Engineer: The target is a helix-turn-helix protein from Sphingomonadaceae: MALKDLKGSVFSVSEDLIEDIVRSYVRYDSDEKSIVMTPEAASLSNKVKVLVYLTANEGWPYVIDDYTVQPLAPKDMEAPLGMKGGSLRPTLRALEADNFIRKMGSGYRVIAANLAKVKSHLGSGK

The starting nanobody is: QVQLVESGGGLVQPGGSLRLSCVDSRSISSLDTMNWYRQAPGKERELVAALGWSGGTYYADSVKGRFTISRDNAKNTVYLQMRDLKPEDTAVYYCNLMLLSLKGGDPWGQGTQVTVSS

The two are predicted to dock like this:
Amino acid sequence: MALKDLKGSVFSVSEDLIEDIVRSYVRYDSDEKSIVMTPEAASLSNKVKVLVYLTANEGWPYVIDDYTVQPLAPKDMEAPLGMKGGSLRPTLRALEADNFIRKMGSGYRVIAANLAKVKSHLGSGK
Amino acid sequence: QVQLVESGGGLVQPGGSLRLSCVDSRSISSLDTMNWYRQAPGKERELVAALGWSGGTYYADSVKGRFTISRDNAKNTVYLQMRDLKPEDTAVYYCNLMLLSLKGGDPWGQGTQVTVSS
Repeated sequence: MALKDLKGSVFSVSEDLIEDIVRSYVRYDSDEKSIVMTPEAASLSNKVKVLVYLTANEGWPYVIDDYTVQPLAPKDMEAPLGMKGGSLRPTLRALEADNFIRKMGSGYRVIAANLAKVKSHLGSGK
Repeated sequence: QVQLVESGGGLVQPGGSLRLSCVDSRSISSLDTMNWYRQAPGKERELVAALGWSGGTYYADSVKGRFTISRDNAKNTVYLQMRDLKPEDTAVYYCNLMLLSLKGGDPWGQGTQVTVSS
């Protein structure tokens, strides 16, 4: 058994899981390479807004061929989320403390292993 | 409606200790994040400590090693144990709950004053 055989599938996020979490709250603009929050997203808690956006970021390879997902820096998330740094940074710290996201350099990505728990919680509490 | 009530603030000498409490009127959800913020006069509110559902913690660099966040789920209470207090810790301290919720509105407490002076 080679360790490389245990590698790729653990780190990829299924398209179905991403869609289940984000479908009501984001739209992809492949021309601008941007994620646009829908009006429905305005009512979400800050924690869910950020999770939805970062989860949608994982979805780019399903929208654009040969796209490599990049960690998102807080400065680049403020405008799309409609969140100022004073609200965004504490939300990122809370999500990191919850083990839902991890910091990678100056940016963040979701921890794929925990997205099923996010989906389950959001489905049970809407 | 979630209501958060802080207590335990007061006047203390440098080097002293205080324990802040935050009581949640509802059961603490396993997926919510419990936070303590502070705001000193003339400064922006800053996150001091966070306690995640998985037990992970965050502390601001200025308090690391001196402050400890914890919770007692049986009492629906979050604590901030503050040791080795310094004048720069003087602020109003706020409890905050970051909800994992499709319906927003993270609740805040009213604040409790901590004053550290000789």

Analyst: All structures and effects here are model predictions, untested by experiment.

Engineer: What does D32A+G52N do to the binder?

Analyst: Predicted affinity is much lower. Numbering sequentially along each chain, Asp32 in CDR1 only grazes target Lys47 and Asp98, and Gly52 in CDR2 just reaches target Ala97 and Asp98. The variant has no reliable pose, so lost charge and added bulk both remain possible causes.

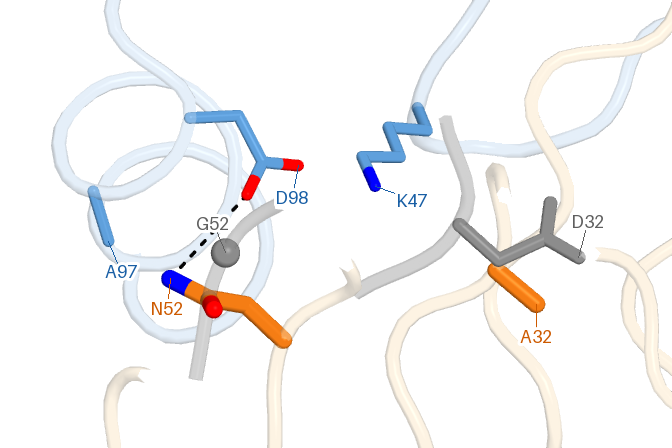
G52N+D32A near target Lys47, Ala97 and Asp98, with old side chains gray, new ones orange and target residues blue. In every panel, a dashed line is a polar contact in that particular model; some don't hold up in repeat predictions, and the text doesn't count them.

Engineer: And G52H+L99E+L102D?

Analyst: The modelled interface deteriorates sharply, leaving no dependable pose. In the baseline's CDR3, Leu99 hydrogen-bonds through its backbone to target Ser45, and Leu102 rests against target Tyr25, Leu44 and Leu122. A carboxylate probably suits that hydrophobic patch poorly, though the mutations aren't separated.

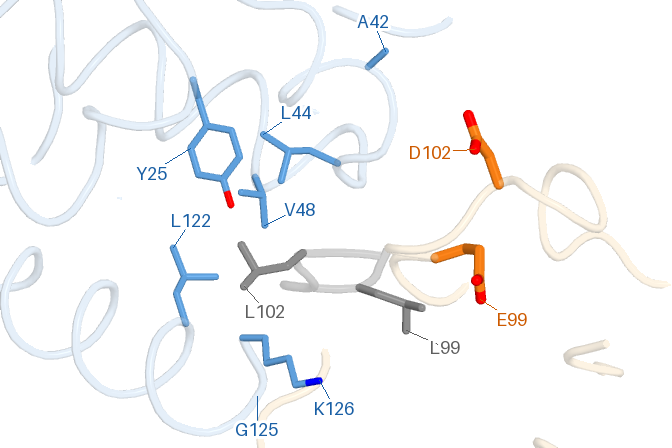
L102D+L99E laid onto the baseline pose, near target Tyr25, Leu44, Val48 and Leu122.

Engineer: What about D32E+L100F?

Analyst: It is expected to hurt. The binder's Leu100 nestles among target Lys47, Val48, Phe100 and His121, where an aromatic ring may fit badly. Binder Glu32 keeps the charge but is longer. Without a credible pose, neither can be singled out.

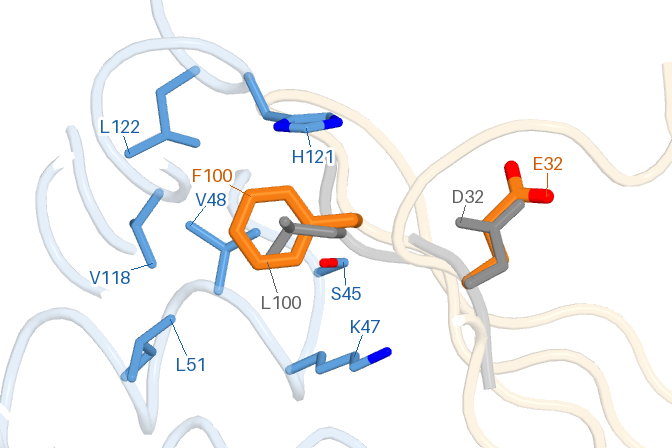
L100F+D32E with target Lys47, Val48 and His121.

Engineer: How does T33I+G56M fare?

Analyst: It is predicted to be strongly deleterious, with no settled binding position. The binder's Thr33 hydrogen-bonds to target Lys47 and Asp98, so losing its hydroxyl is a plausible cost. Methionine also adds bulk where CDR2's Gly56 skims target Ala97.

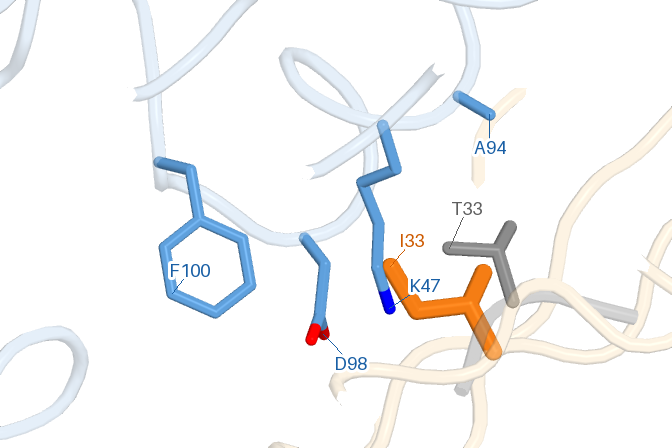
T33I beside target Lys47, Ala94, Asp98 and Phe100.

Engineer: The next step is G56N+L102P.

Analyst: Predicted affinity is far lower, and the placement is uncertain. Proline shortens the side chain reaching target Tyr25, Leu44 and Leu122 and constrains CDR3, while asparagine replaces a flexible CDR2 glycine. Either could matter.

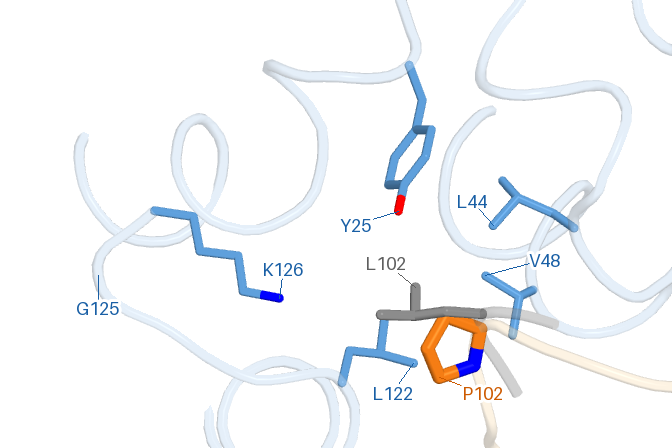
L102P near target Tyr25, Leu44 and Leu122.

Engineer: What happens with D32G+N35S?

Analyst: The modelled interface deteriorates. Both CDR1 residues make only light contact, Asp32 with target Lys47 and Asp98, Asn35 with target Ala94. Those contacts explain little, and the variant offers no trustworthy pose.

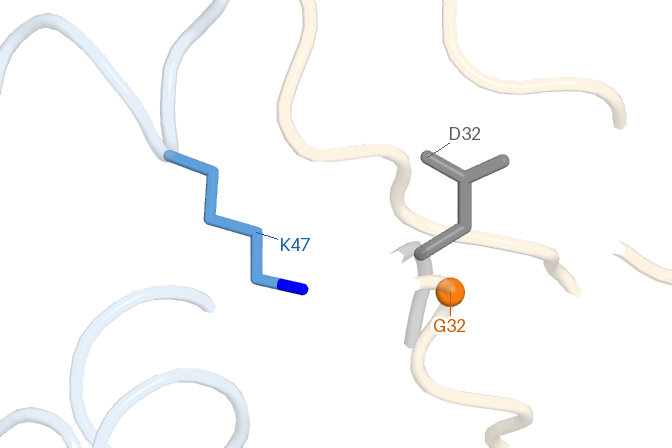
D32G beside target Lys47.

Engineer: And M98Y+G104T?

Analyst: That is expected to hurt badly. In CDR3, Met98 lies against target Pro90 and Thr91, and Gly104 shares a backbone hydrogen bond with target Ser43. Bulkier, less adaptable residues may disturb this fit, but their contacts can't be assigned.

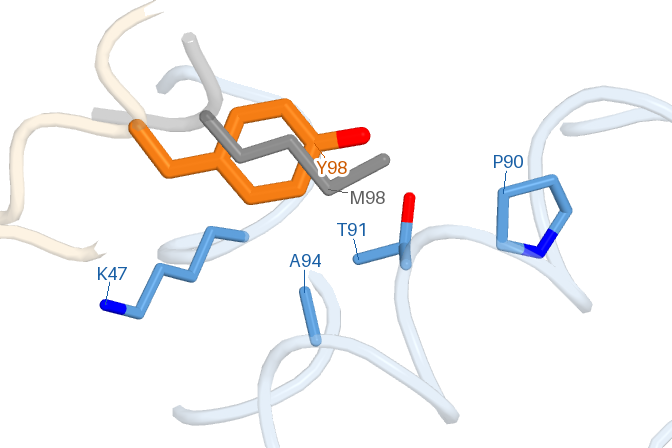
M98Y with target Lys47, Pro90, Thr91 and Ala94.

Engineer: What about I28T+G105V?

Analyst: Predicted affinity is higher, and this becomes the baseline. Neither position 28 in CDR1 nor 105 in CDR3 contacts the target steadily, before or after, and binder Gly104 loses its bond to target Ser43. The contacts don't explain the gain.

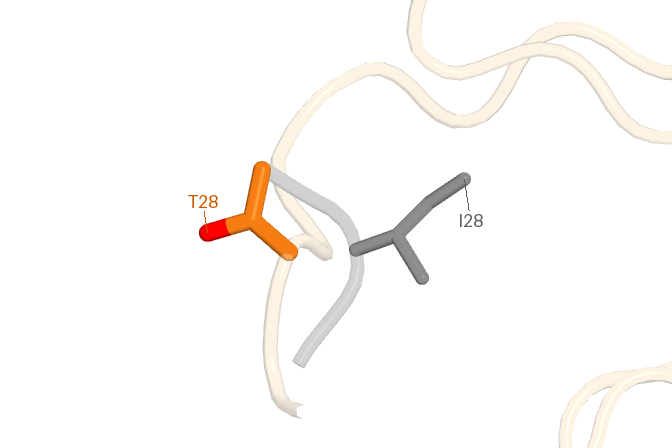
I28T, with no target residue close enough to draw.

Engineer: From there, what does G56H+Y58L+S101G do?

Analyst: The modelled interface deteriorates greatly, with no clear pose. CDR2's Tyr58 leans on target Arg93, and CDR3's Ser101 hydrogen-bonds through its backbone to target Ser45. Losing the ring, loosening the backbone or crowding binder position 56 could each contribute.

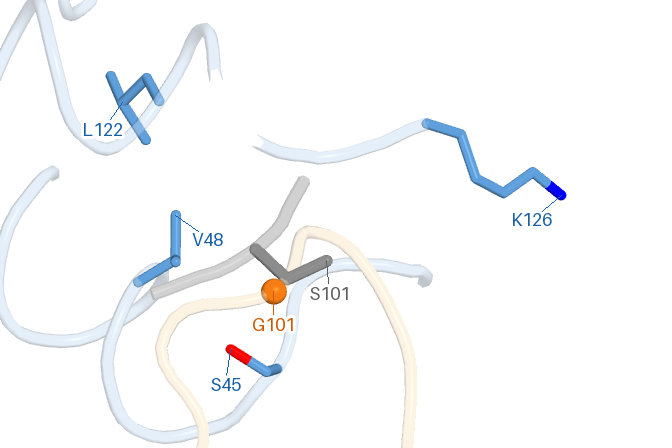
S101G near target Ser45, Val48 and Leu122.

Engineer: How does S54N+L99V fare?

Analyst: It is predicted to be beneficial, and both mutations carry forward. CDR2's Asn54 brushes target Ala97, Asp98 and Asn99, as serine does. Val99 keeps the bond to target Ser45, which uses the binder's backbone. These unchanged contacts leave the benefit unexplained.

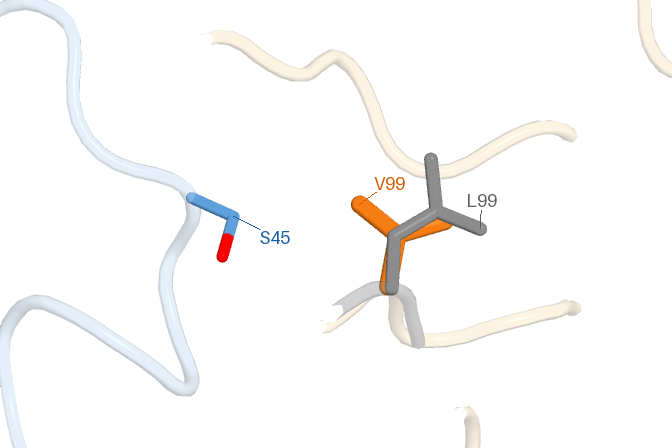
L99V beside target Ser45.

Engineer: And Y58D+L102S?

Analyst: Predicted affinity is much lower, and no convincing pose emerges. Aspartate could in principle pair with target Arg93, but lacks tyrosine's broad packing face. Small, polar serine probably covers target Tyr25, Leu44 and Leu122 poorly.

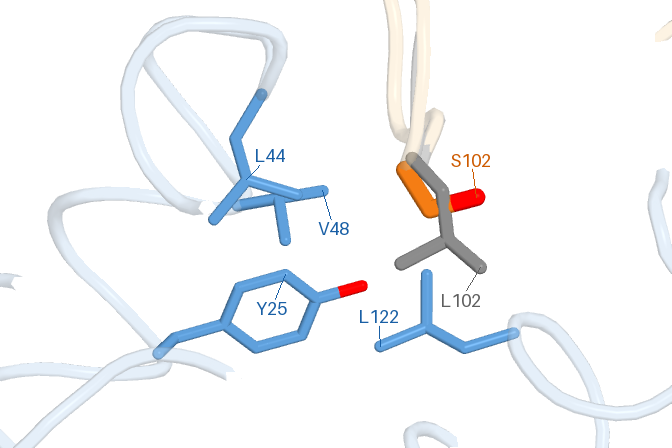
L102S with target Tyr25, Leu44, Val48 and Leu122.

Engineer: The next step is Y58E+L102A+V105E.

Analyst: This is predicted to be highly deleterious, with the binder's placement unresolved. Its Val105 has no steady contact to lose, which points tentatively to the other mutations. They remove the ring on target Arg93 and most of the side chain on the hydrophobic patch.

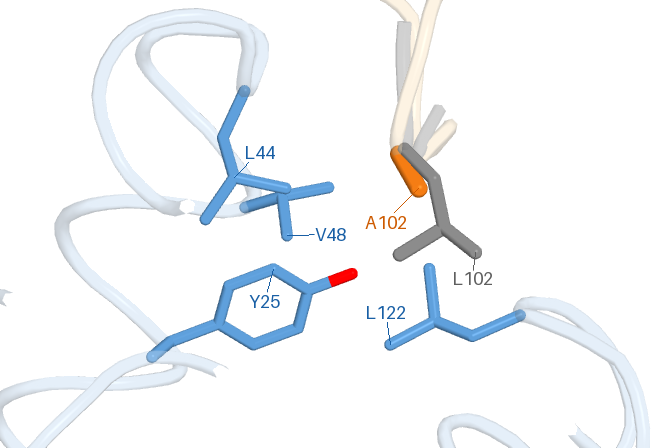
L102A near target Tyr25, Leu44, Val48 and Leu122.

Engineer: What happens with S29Q+T33L?

Analyst: The modelled interface deteriorates severely, and new contacts can't be read. CDR1's Ser29 has no lasting target contact. Leucine at binder position 33, like isoleucine, lacks a hydroxyl for target Lys47 and Asp98, which seems the likelier problem.

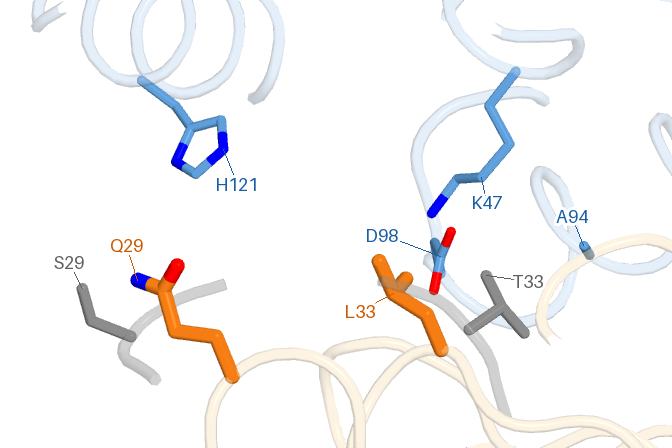
T33L+S29Q laid onto the baseline pose, with target Lys47, Ala94, Asp98 and His121.

Engineer: What about L31Y+T33F+G52H?

Analyst: It is expected to hurt greatly. CDR1's Leu31 sits against target Phe100, Lys117 and His121, with its backbone bonded to target Lys47. The new rings may crowd this region while removing binder Thr33's hydrogen bonds, although no reliable pose confirms that.

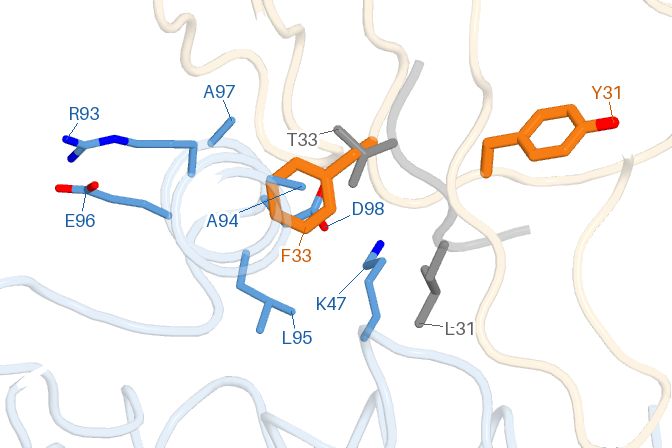
T33F+L31Y laid onto the baseline pose, near target Lys47, Ala94, Ala97 and Asp98.

Engineer: How does G56N+L102P do on this baseline?

Analyst: Predicted affinity is again far lower, with no firm pose. Here the binder's Leu102 also has a backbone hydrogen bond to target Ser43, so proline may disturb that along with the packing. Binder Asn56's share remains unknown.

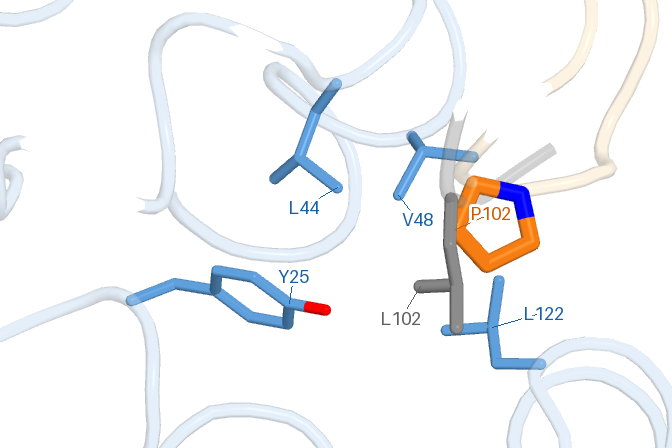
L102P beside target Tyr25, Leu44, Val48 and Leu122.

Engineer: What does S30T+L31K do?

Analyst: It is predicted to be strongly deleterious, and no pose can be trusted. CDR1's Ser30 only skims target His121. Lysine at binder position 31 would trade leucine's hydrophobic packing for a positive charge near target Lys47 and Lys117, so repulsion is plausible, though neither mutation is isolated.

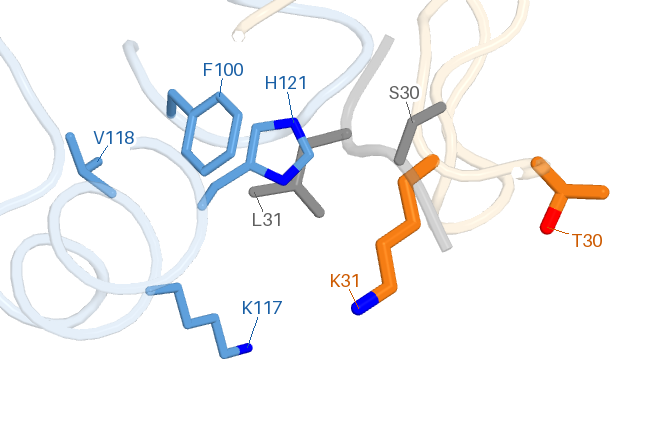
L31K+S30T near target Phe100, Lys117, Val118 and His121.

Engineer: And N54S+L102P?

Analyst: Predicted affinity is lower. The binder's Pro102 keeps target Leu122 and gains a backbone bond with target Ser45, but loses leucine's contacts with target Tyr25, Leu44 and Ser43. Binder Ser101 also loses its backbone-to-backbone bond with Ser45. These losses apparently outweigh the gains, which include binder Ser54 bonding to target Asp98's backbone and binder Leu100 meeting target Phe100.

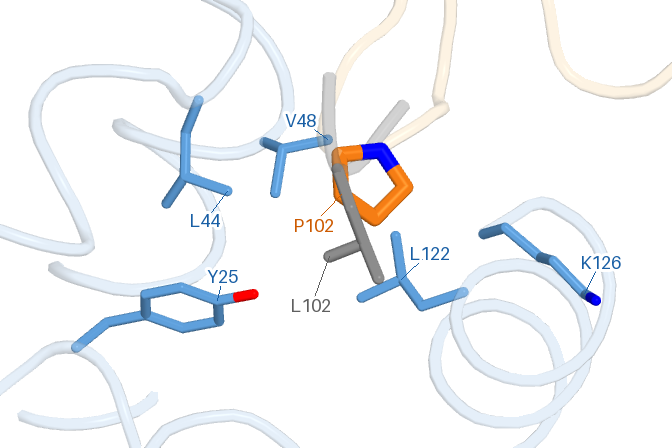
L102P with target Tyr25, Leu44, Val48 and Leu122.

Engineer: What about M34K+V99L+V105D?

Analyst: The modelled interface improves, and this becomes the baseline. The binder's restored Leu99 keeps the backbone bond to target Ser45. Positions 34 in CDR1 and 105 in CDR3 have no lasting target contact either way, so the contacts don't account for the gain.

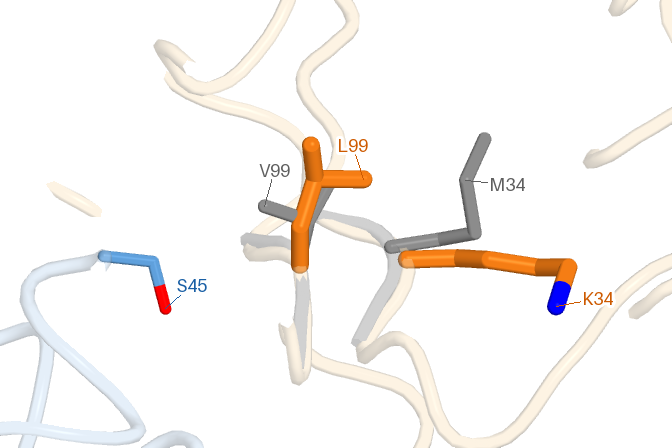
V99L+M34K with target Ser45.

Engineer: Which design comes out best overall?

Analyst: That last baseline, which differs from the start by I28T+M34K+S54N+G105D: QVQLVESGGGLVQPGGSLRLSCVDSRSTSSLDTKNWYRQAPGKERELVAALGWNGGTYYADSVKGRFTISRDNAKNTVYLQMRDLKPEDTAVYYCNLMLLSLKGDDPWGQGTQVTVSS

Its predicted affinity is far higher than the starting nanobody's, with moderate confidence in the modelled interface.

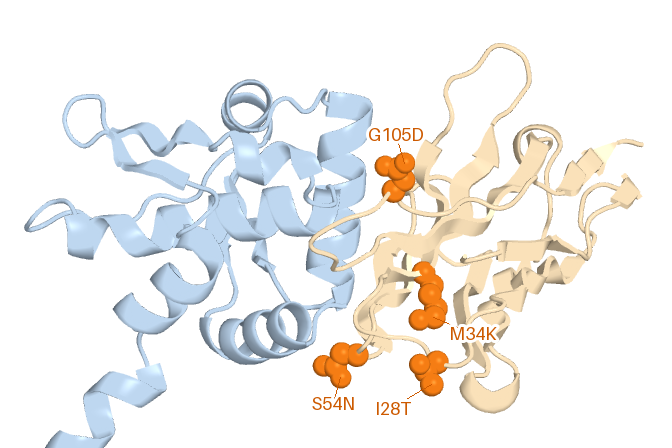
The final complex, with the target pale blue, the binder pale orange and side chains that differ from the start as orange spheres.

Engineer: What does this target want from a binder?

Analyst: The predictions favor leucines at binder position 31, against target Lys117 and His121, at 100, against target Lys47, Val48 and His121, and at 102, against target Leu44 and Leu122. They also favor the binder's small, hydroxyl-bearing Thr33 for target Lys47 and Asp98, aromatic Tyr58 on target Arg93, and flexible Met98 on target Pro90, Thr91 and Ala94. The backbone at binder positions 99 and 101 holds target Ser45. Binder Trp53 covers target Asp98, Phe100 and Lys117, and framework Tyr37 and Leu47 meet target Pro90, though no step varies those three.

The predictions disfavor small, polar or proline residues at binder position 102, larger hydrophobic ones at 33, lysine or tyrosine at 31, losing the ring at 58, and added bulk at Gly52 or Gly56. Every step combines mutations, so these preferences are inferences. The predicted gains all come at positions with light, backbone-only or no steady contact, with the main packing side chains left in place.